# Nanobody contacts with a cyanobacterial antibiotic biosynthesis monooxygenase

The target is an antibiotic biosynthesis monooxygenase from Cyanobacteriota.

Target sequence: MTILTVIARIQAKPGMEKQMQQDLLDIVKPTRSEAGCITFDLLTDTNNPTIFMLYENWESQAALDAHFEQPYVKRVLAAYEVTLAEPIVANFLRKIEP

Starting nanobody, numbered sequentially along the chain: QVQLVESGGALVQPGGSLRLSCAASGFSVSSFLLRWYRQAPGKEREWVAGMITVYDARSYEDSVKGRFTISRDDARNTVYLQMNSLKPEDTAVYYCNVFSRRSYWGQGTQVTVSS

Structure prediction before any mutation:
Amino acid sequence: MTILTVIARIQAKPGMEKQMQQDLLDIVKPTRSEAGCITFDLLTDTNNPTIFMLYENWESQAALDAHFEQPYVKRVLAAYEVTLAEPIVANFLRKIEP
Amino acid sequence: QVQLVESGGALVQPGGSLRLSCAASGFSVSSFLLRWYRQAPGKEREWVAGMITVYDARSYEDSVKGRFTISRDDARNTVYLQMNSLKPEDTAVYYCNVFSRRSYWGQGTQVTVSS
């Protein structure tokens, strides 16, 4: 079984931090209910209020593809035209076991 | 300067296939969000397919799932839409859209599906 682990860094424009936080927070519960979603955590940087992180684990690429078809996700993607300072950076990661 | 130029639109019979291209200059198609939209005569522009490059995630409007495939070629800085099993209701002007910090649009390419 190949779990997809993603850490995404999402930076809000100065002045848009609260809007970005609410936009992202609104998708946390619905996303956690999606088939194939293992982990979906919203994090903020303790030193820079414009930086948000999503820590995600998905059962498959198909589950991740389906996630981006959800209406609530499409609304957040559209909101980035106003709220996003820089292109999103994401890393696909593999857990290294002892 | 950012430019998107679509090509590949044609007149095709039902059941046929077309591959649309969107050549980008002034930025990388490895940007954040790659999308195809279409607009039929007298209708509003509608989303067809999308790719979120950093997630390698692809998504499709229900009526095109299994028939259309979005892809990219980083070396050619080009986005593609492969359209198979075309139907008359697929007739539209197709637009490429790229989002990085703001949206950029191409001028569109006409696809006509009729006997």

None of these binders has been made or assayed, so all structures and binding effects are predictions.

## CDR2 and the surrounding contacts

Trial 1 changes alanine 57 to arginine in CDR2, where the alanine rests against target Phe68. The predicted affinity trails that of the reference, meaning the best design so far, here the starting nanobody. No reliable pose emerges, and a long, charged side chain may be too large for the space a methyl group occupies.

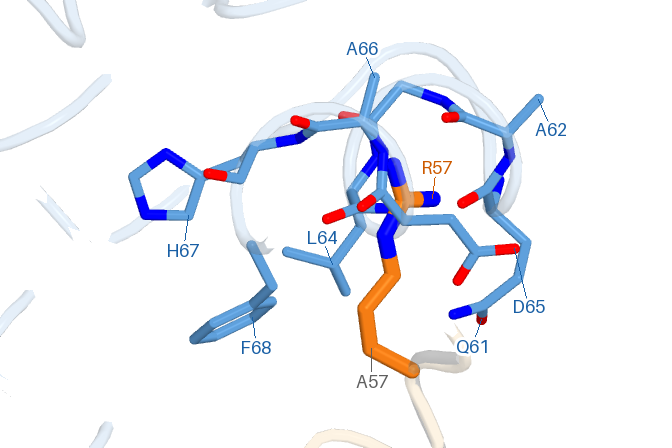
Alanine 57 to arginine, overlaid on the reference pose near target Gln61, Asp65 and Phe68, with the old side chain gray, the new one orange and target residues blue. Each close-up shows one of several predicted models, with close polar atoms joined by dashes; only those that persist from model to model count as bonds in the text.

Trial 2 combines aspartate 56 to tyrosine with phenylalanine 99 to alanine. The aspartate makes a backbone hydrogen bond to target Gln61, while the CDR3 phenylalanine lies against target Tyr80, Glu81 and Leu84. The binder bearing both is predicted to underperform the reference by a wide margin. Its placement is uncertain, and although losing an aromatic ring could remove considerable buried surface, the added bulk at 56 may also matter.

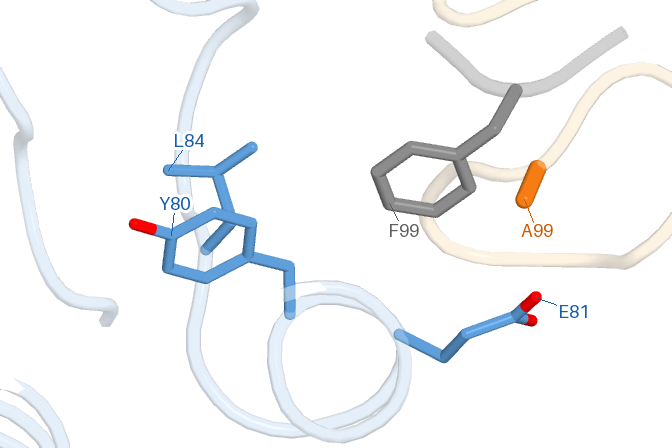
Phenylalanine 99 to alanine, overlaid on the reference pose beside target Tyr80, Glu81 and Leu84.

Trial 3 pairs serine 59 to lysine with serine 100 to glycine. The first serine contacts target Glu69, and the second only grazes target Leu84 and Pro87. This variant's modelled binding falls far below that of the reference. No dependable pose shows whether lysine reaches the glutamate; crowding at 59 or a more flexible CDR3 could each explain the loss.

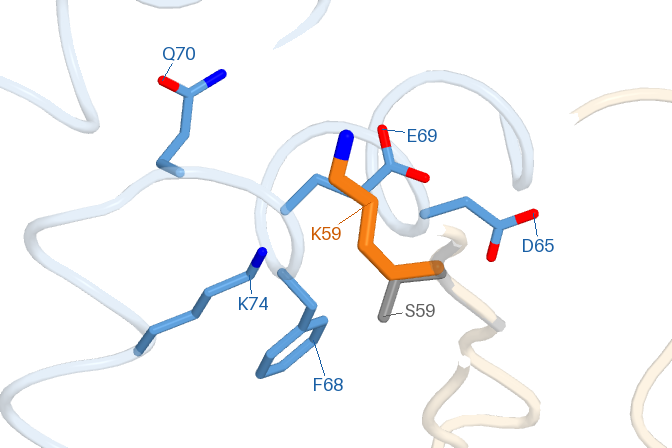
Serine 59 to lysine, overlaid on the reference pose near target Asp65, Phe68, Glu69 and Lys74.

Trial 4 changes valine 54 to threonine and tyrosine 55 to asparagine. The valine touches target Ile88 and Ala90. The tyrosine sits among target Val6, Glu56, Leu64 and Phe68, with a hydrogen bond to Glu56 and a backbone hydrogen bond to Gln61. The model indicates severely impaired binding. The complex is poorly defined, plausibly because both replacements bring polar groups to largely nonpolar surroundings.

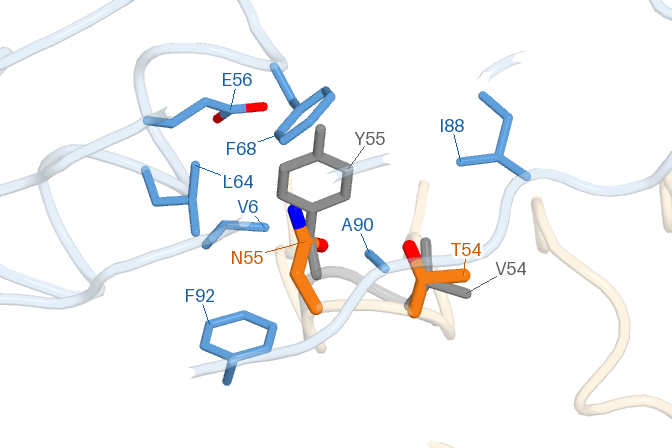
Valine 54 to threonine and tyrosine 55 to asparagine, overlaid on the reference pose among target Val6, Glu56, Phe68, Ile88 and Ala90.

Trial 5 introduces tyrosine 55 to glutamate and alanine 57 to proline, altering two residues that both contact target Phe68. The affinity predicted for the pair lags far behind that of the reference, and no trustworthy pose results. Glutamate could repel target Glu56, and proline could distort the loop, but the trial cannot separate these effects.

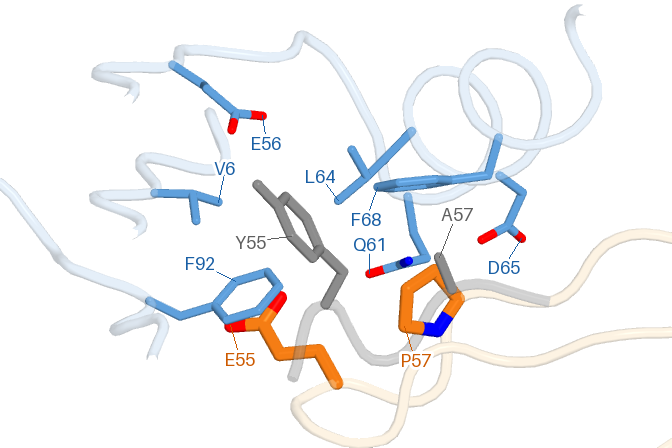
Tyrosine 55 to glutamate and alanine 57 to proline, overlaid on the reference pose near target Glu56, Leu64, Asp65 and Phe68.

## Around target Glu81

Trial 6 changes serine 103 to lysine in CDR3, where the serine hydrogen-bonds to target Glu81. The binder bearing lysine is expected to underperform the reference. Its contacts cannot be assigned with confidence, but the result suggests that a nearby acid does not guarantee a benefit from positive charge, perhaps because binder Arg35 already pairs with it.

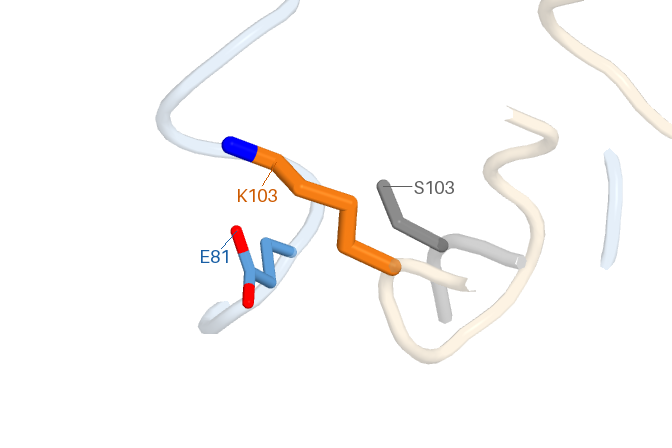
Serine 103 to lysine, shown with target Glu81.

Trial 7 changes arginine 35 to tyrosine, replacing the CDR1 residue that forms that salt bridge with target Glu81. The variant's computed binding is much weaker than that of the reference. No convincing pose is found. Tyrosine can donate a hydrogen bond but cannot balance the carboxylate's charge, so the lost ion pair is a likely cause.

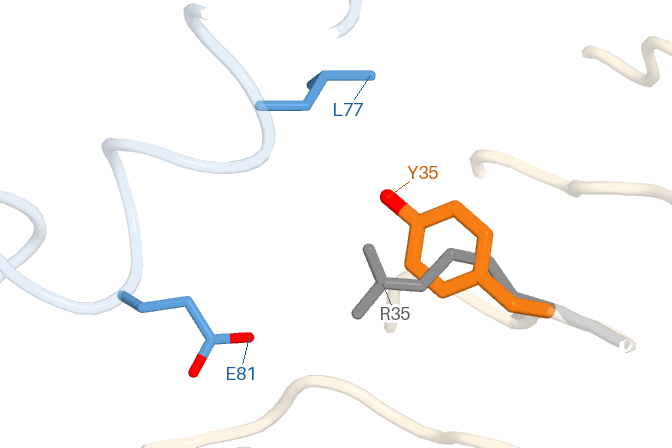
Arginine 35 to tyrosine, overlaid on the reference pose beside target Leu77 and Glu81.

## The nonpolar surfaces

Trial 8 combines tyrosine 55 to isoleucine with arginine 58 to lysine. The tyrosine occupies the pocket formed by target Val6, Glu56, Leu64 and Phe68, and the arginine has a backbone hydrogen bond to target Asp65. The prediction is greatly impaired binding, with no settled pose. Isoleucine is hydrophobic but lacks tyrosine's reach and hydroxyl group, which makes it the likelier cause, although it is not tested alone.

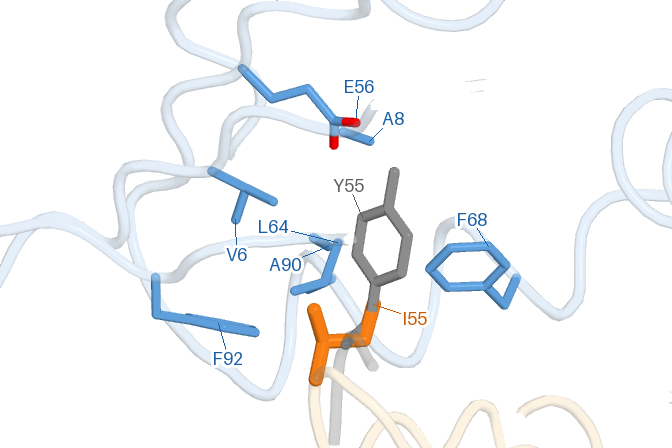
Tyrosine 55 to isoleucine, overlaid on the reference pose among target Val6, Ala8, Glu56, Leu64 and Phe68.

Trial 9 changes isoleucine 52 to phenylalanine and phenylalanine 99 to arginine. The original residues contact, respectively, target Phe68 and the patch of Tyr80, Glu81 and Leu84. The expected affinity trails far behind that of the reference. The pose is unreliable; a ring at 52 may crowd target Phe68, while arginine at 99 may be a poor match for a partly hydrophobic patch.

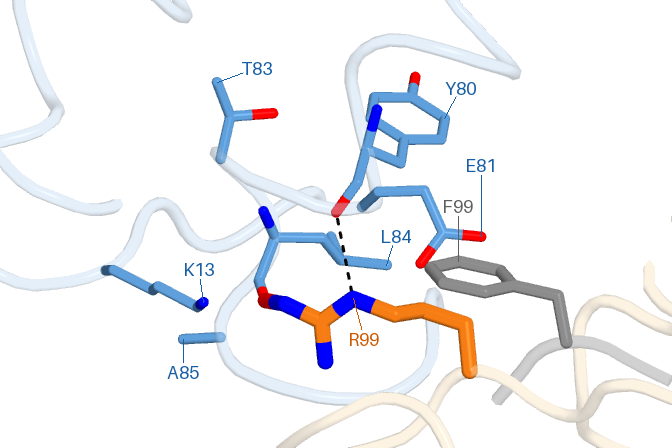
Phenylalanine 99 to arginine, shown with target Tyr80, Glu81, Leu84 and Ala85.

Trial 10 changes valine 54 to isoleucine, at the contact with target Ile88 and Ala90. The resulting binder is predicted to perform much worse than the reference and cannot be placed with confidence. Since isoleucine retains valine's branching and nonpolar character and adds just one carbon, the site probably has little room to spare.

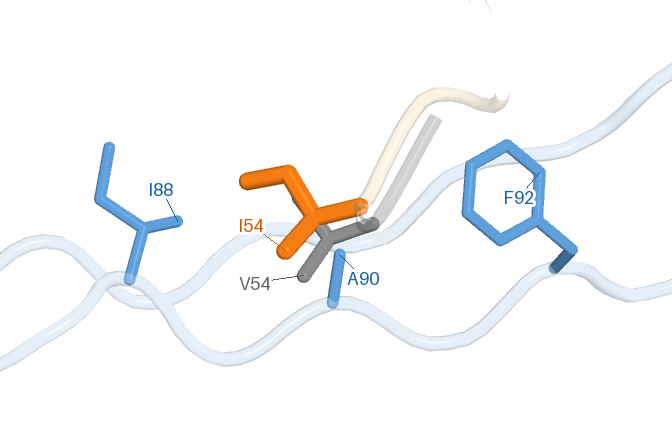
Valine 54 to isoleucine, shown with target Ile88, Ala90 and Phe92.

Trial 11 changes leucine 33 to glycine in CDR1, where the leucine meets target Leu77. The variant's modelled binding drops far below that of the reference, and its orientation is uncertain. Removing the side chain presumably leaves a hydrophobic gap and may also loosen the binder's backbone.

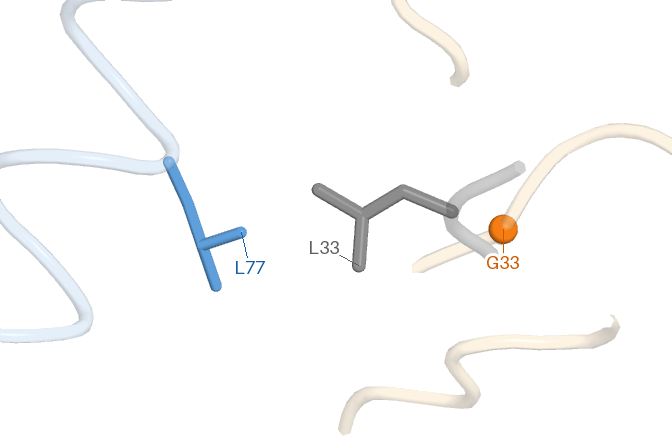
Leucine 33 to glycine, overlaid on the reference pose beside target Leu77.

## CDR2 along the target helix from Gln61 to Glu69

Trial 12 pairs alanine 57 to serine with serine 59 to alanine, at residues that touch target Phe68 and Glu69, respectively. The model indicates improved binding, and the variant becomes the reference. Binder Ser57 keeps the Phe68 contact and adds a hydrogen bond to target Asp65, while binder Arg58 loses its backbone bond to that aspartate. Binder Ala59 now lies against both Phe68 and Glu69. The exchange appears to put a hydroxyl beside an acceptor and a methyl beside a ring while keeping both side chains small, though neither replacement can be credited alone.

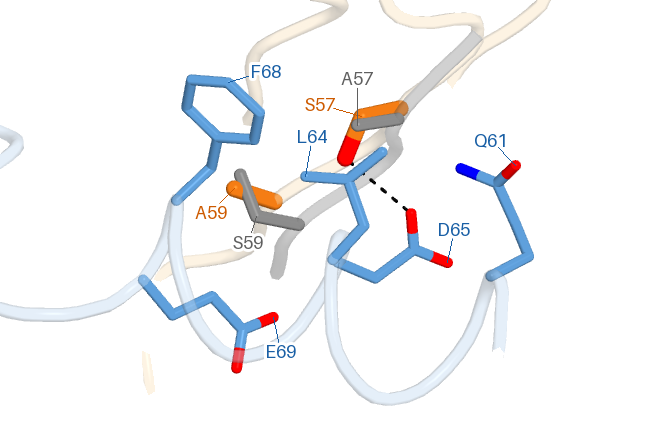
Alanine 57 to serine and serine 59 to alanine, shown with target Gln61, Asp65, Phe68 and Glu69.

Trial 13 changes tyrosine 55 to lysine, replacing the ring that nestles against target Val6, Leu64 and Phe68 and hydrogen-bonds to Glu56. The predicted affinity falls far short of that of the reference, with no credible pose. Lysine could in principle pair with the glutamate, but burying a charge is costly and a flexible chain fills space differently from a ring. Together with the asparagine, glutamate and isoleucine variants, this suggests a pocket that needs both aromatic bulk and a polar tip.

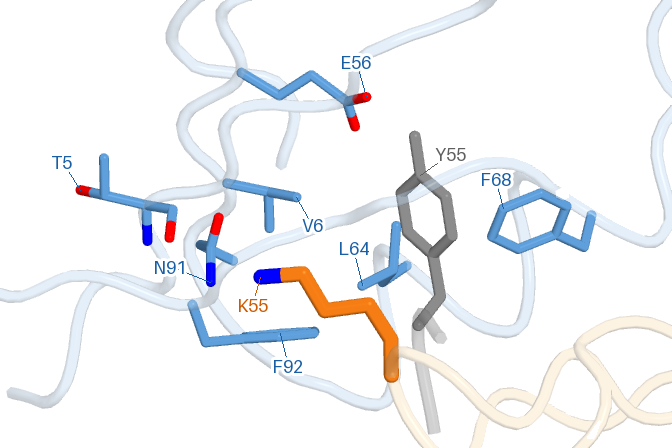
Tyrosine 55 to lysine, overlaid on the reference pose among target Val6, Glu56, Leu64 and Phe68.

Trial 14 changes aspartate 56 to asparagine, at the backbone hydrogen bond to target Gln61. The binder bearing asparagine is predicted to outperform the reference and takes its place. The same hydrogen bond persists, so the contacts do not explain the gain. One possibility is that removing a negative charge, with little change in size, eases the approach to an acidic surface that includes target Asp65.

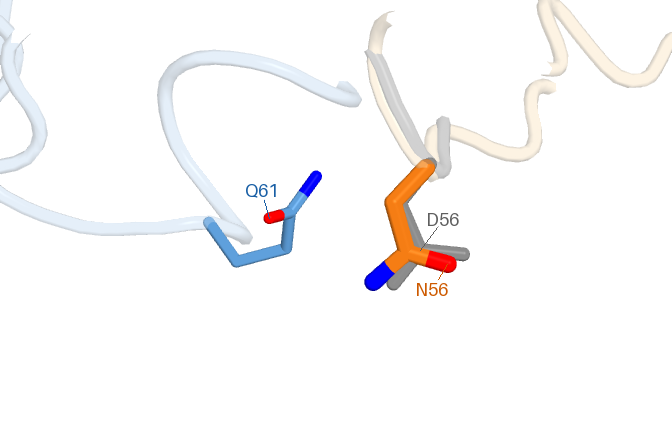
Aspartate 56 to asparagine, shown with target Gln61.

## The surface near target Ile88 and the interface margins

Trial 15 combines phenylalanine 32 to valine with arginine 101 to tryptophan. In the current reference, the phenylalanine contacts target Tyr80 and Ile88, while the arginine forms a salt bridge with target Glu86 and leans on Pro87. The variant's computed binding is far poorer than that of the reference, and its pose is unresolved. Reduced hydrophobic coverage, the missing ion pair or both could be responsible.

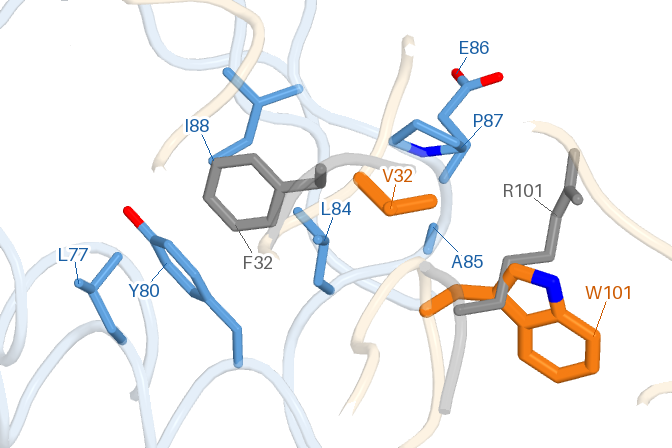
Phenylalanine 32 to valine and arginine 101 to tryptophan, shown with target Tyr80, Leu84, Glu86, Pro87 and Ile88.

Trial 16 changes valine 54 to proline, again at the contact with target Ile88 and Ala90. The prediction is improved binding, and proline is carried into the new reference. It touches only Ile88, but binder Phe32 gains a contact with target Pro87, and binder Ser57 gains a hydrogen bond to target Gln61. Binder Ser103 loses its hydrogen bond to target Glu81. Proline may hold CDR2 in a favorable shape while staying compact and nonpolar, consistent with the poorer results for the larger isoleucine and the variant containing threonine.

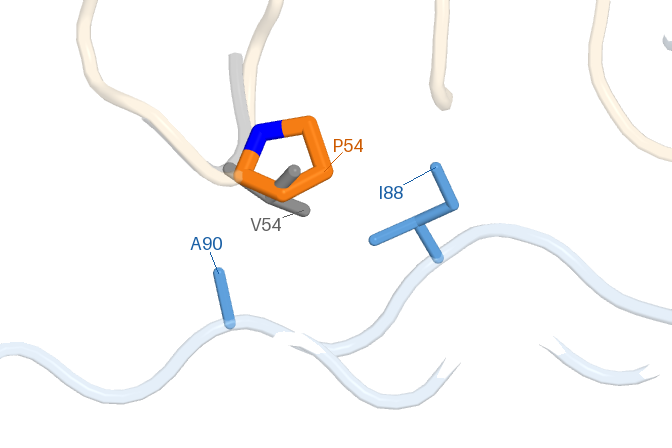
Valine 54 to proline, shown with target Ile88 and Ala90.

Trial 17 changes arginine 58 to lysine on its own, at a residue that now only brushes target Asp65 and Glu69. The predicted affinity roughly equals that of the reference, which is retained. Lysine is similarly peripheral, and a new contact between binder Tyr55 and target Ala90 brings no clear benefit. This tolerance points to position 55 as the source of the loss in trial 8, although the surrounding loop has since changed.

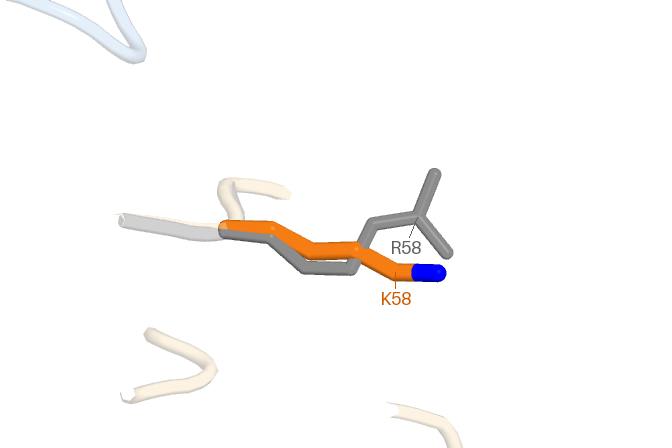
Arginine 58 to lysine, with no target residue near enough to be drawn.

Trial 18 pairs phenylalanine 32 to leucine with serine 57 to glycine. The phenylalanine covers target Tyr80, Leu84, Pro87 and Ile88, while the serine hydrogen-bonds to target Gln61 and Asp65 and touches Phe68. The binder bearing both is expected to underperform the reference heavily. No firm pose is obtained. Leucine may cover the patch less well and glycine has no hydroxyl to offer, but their shares of the loss are unknown.

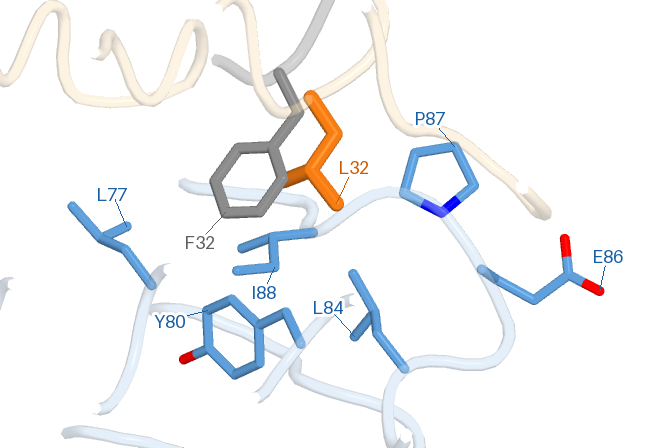
Phenylalanine 32 to leucine, shown with target Tyr80, Leu84, Pro87 and Ile88.

Trial 19 changes serine 103 to glycine, where the serine now makes only marginal contact with target Glu81. The variant's modelled binding is far weaker than that of the reference, which stands. Glycine has no persistent contact with the target, yet so slight a change at the interface does not explain so large a loss. Since lysine also fares worse here, serine may help maintain the shape of CDR3.

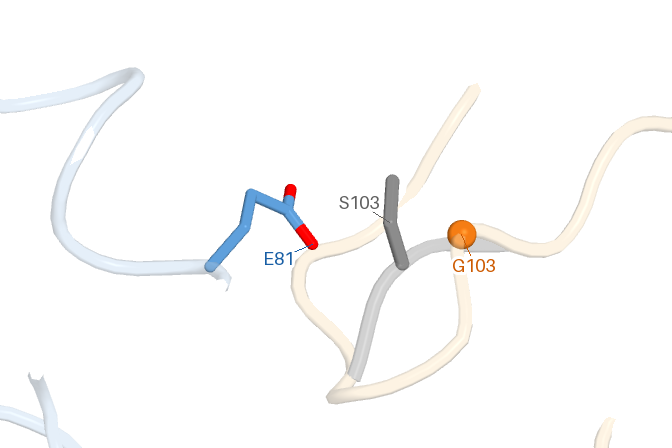
Serine 103 to glycine, shown with target Glu81.

## The interface as a whole

The best design comes from trial 16 and carries valine 54 to proline, aspartate 56 to asparagine, alanine 57 to serine and serine 59 to alanine, all in CDR2. It is predicted to bind far better than the starting nanobody, with a confidently modelled interface.

Its sequence is: QVQLVESGGALVQPGGSLRLSCAASGFSVSSFLLRWYRQAPGKEREWVAGMITPYNSRAYEDSVKGRFTISRDDARNTVYLQMNSLKPEDTAVYYCNVFSRRSYWGQGTQVTVSS

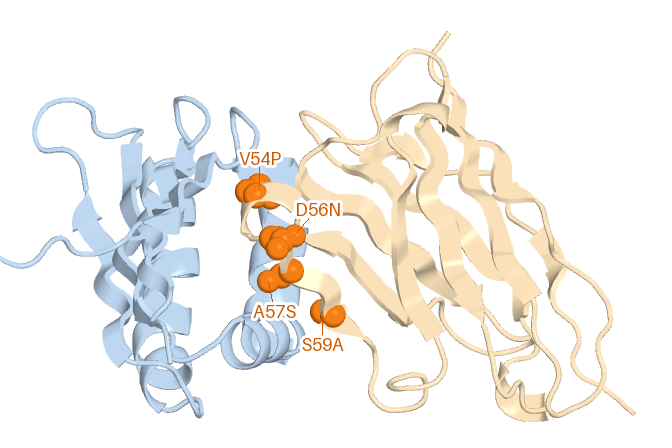
The complete complex, with the target pale blue, the binder pale orange and the side chains that differ from the start as orange spheres.

The predictions favor a binder that places Tyr55 in the pocket of target Val6, Ala8, Leu64 and Phe68, with a hydrogen bond to target Glu56. The neighboring binder positions are best kept compact: proline at 54 against target Ile88, neutral asparagine at 56, serine at 57 bonding to target Gln61 and Asp65, and alanine at 59 beside target Phe68, which binder Ile52 also contacts. Binder position 58 accepts either arginine or lysine.

Elsewhere, the models favor binder Leu33 against target Leu77 and aromatic rings at 32 and 99 around target Tyr80, although those rings are only replaced alongside other residues. Binder Arg35, Arg101 and framework Lys65 pair with target Glu81, Glu86 and Glu69, respectively, with Arg35 alone tested in isolation. Framework Trp47 and Tyr60 add contacts with target Lys74 and Glu69, and serine is preferred at binder position 103.

The predictions argue against replacing binder Tyr55 or Arg35, enlarging positions 54 or 57, reducing positions 33 or 103 to glycine, and adding a long cationic side chain merely because a target acid lies nearby.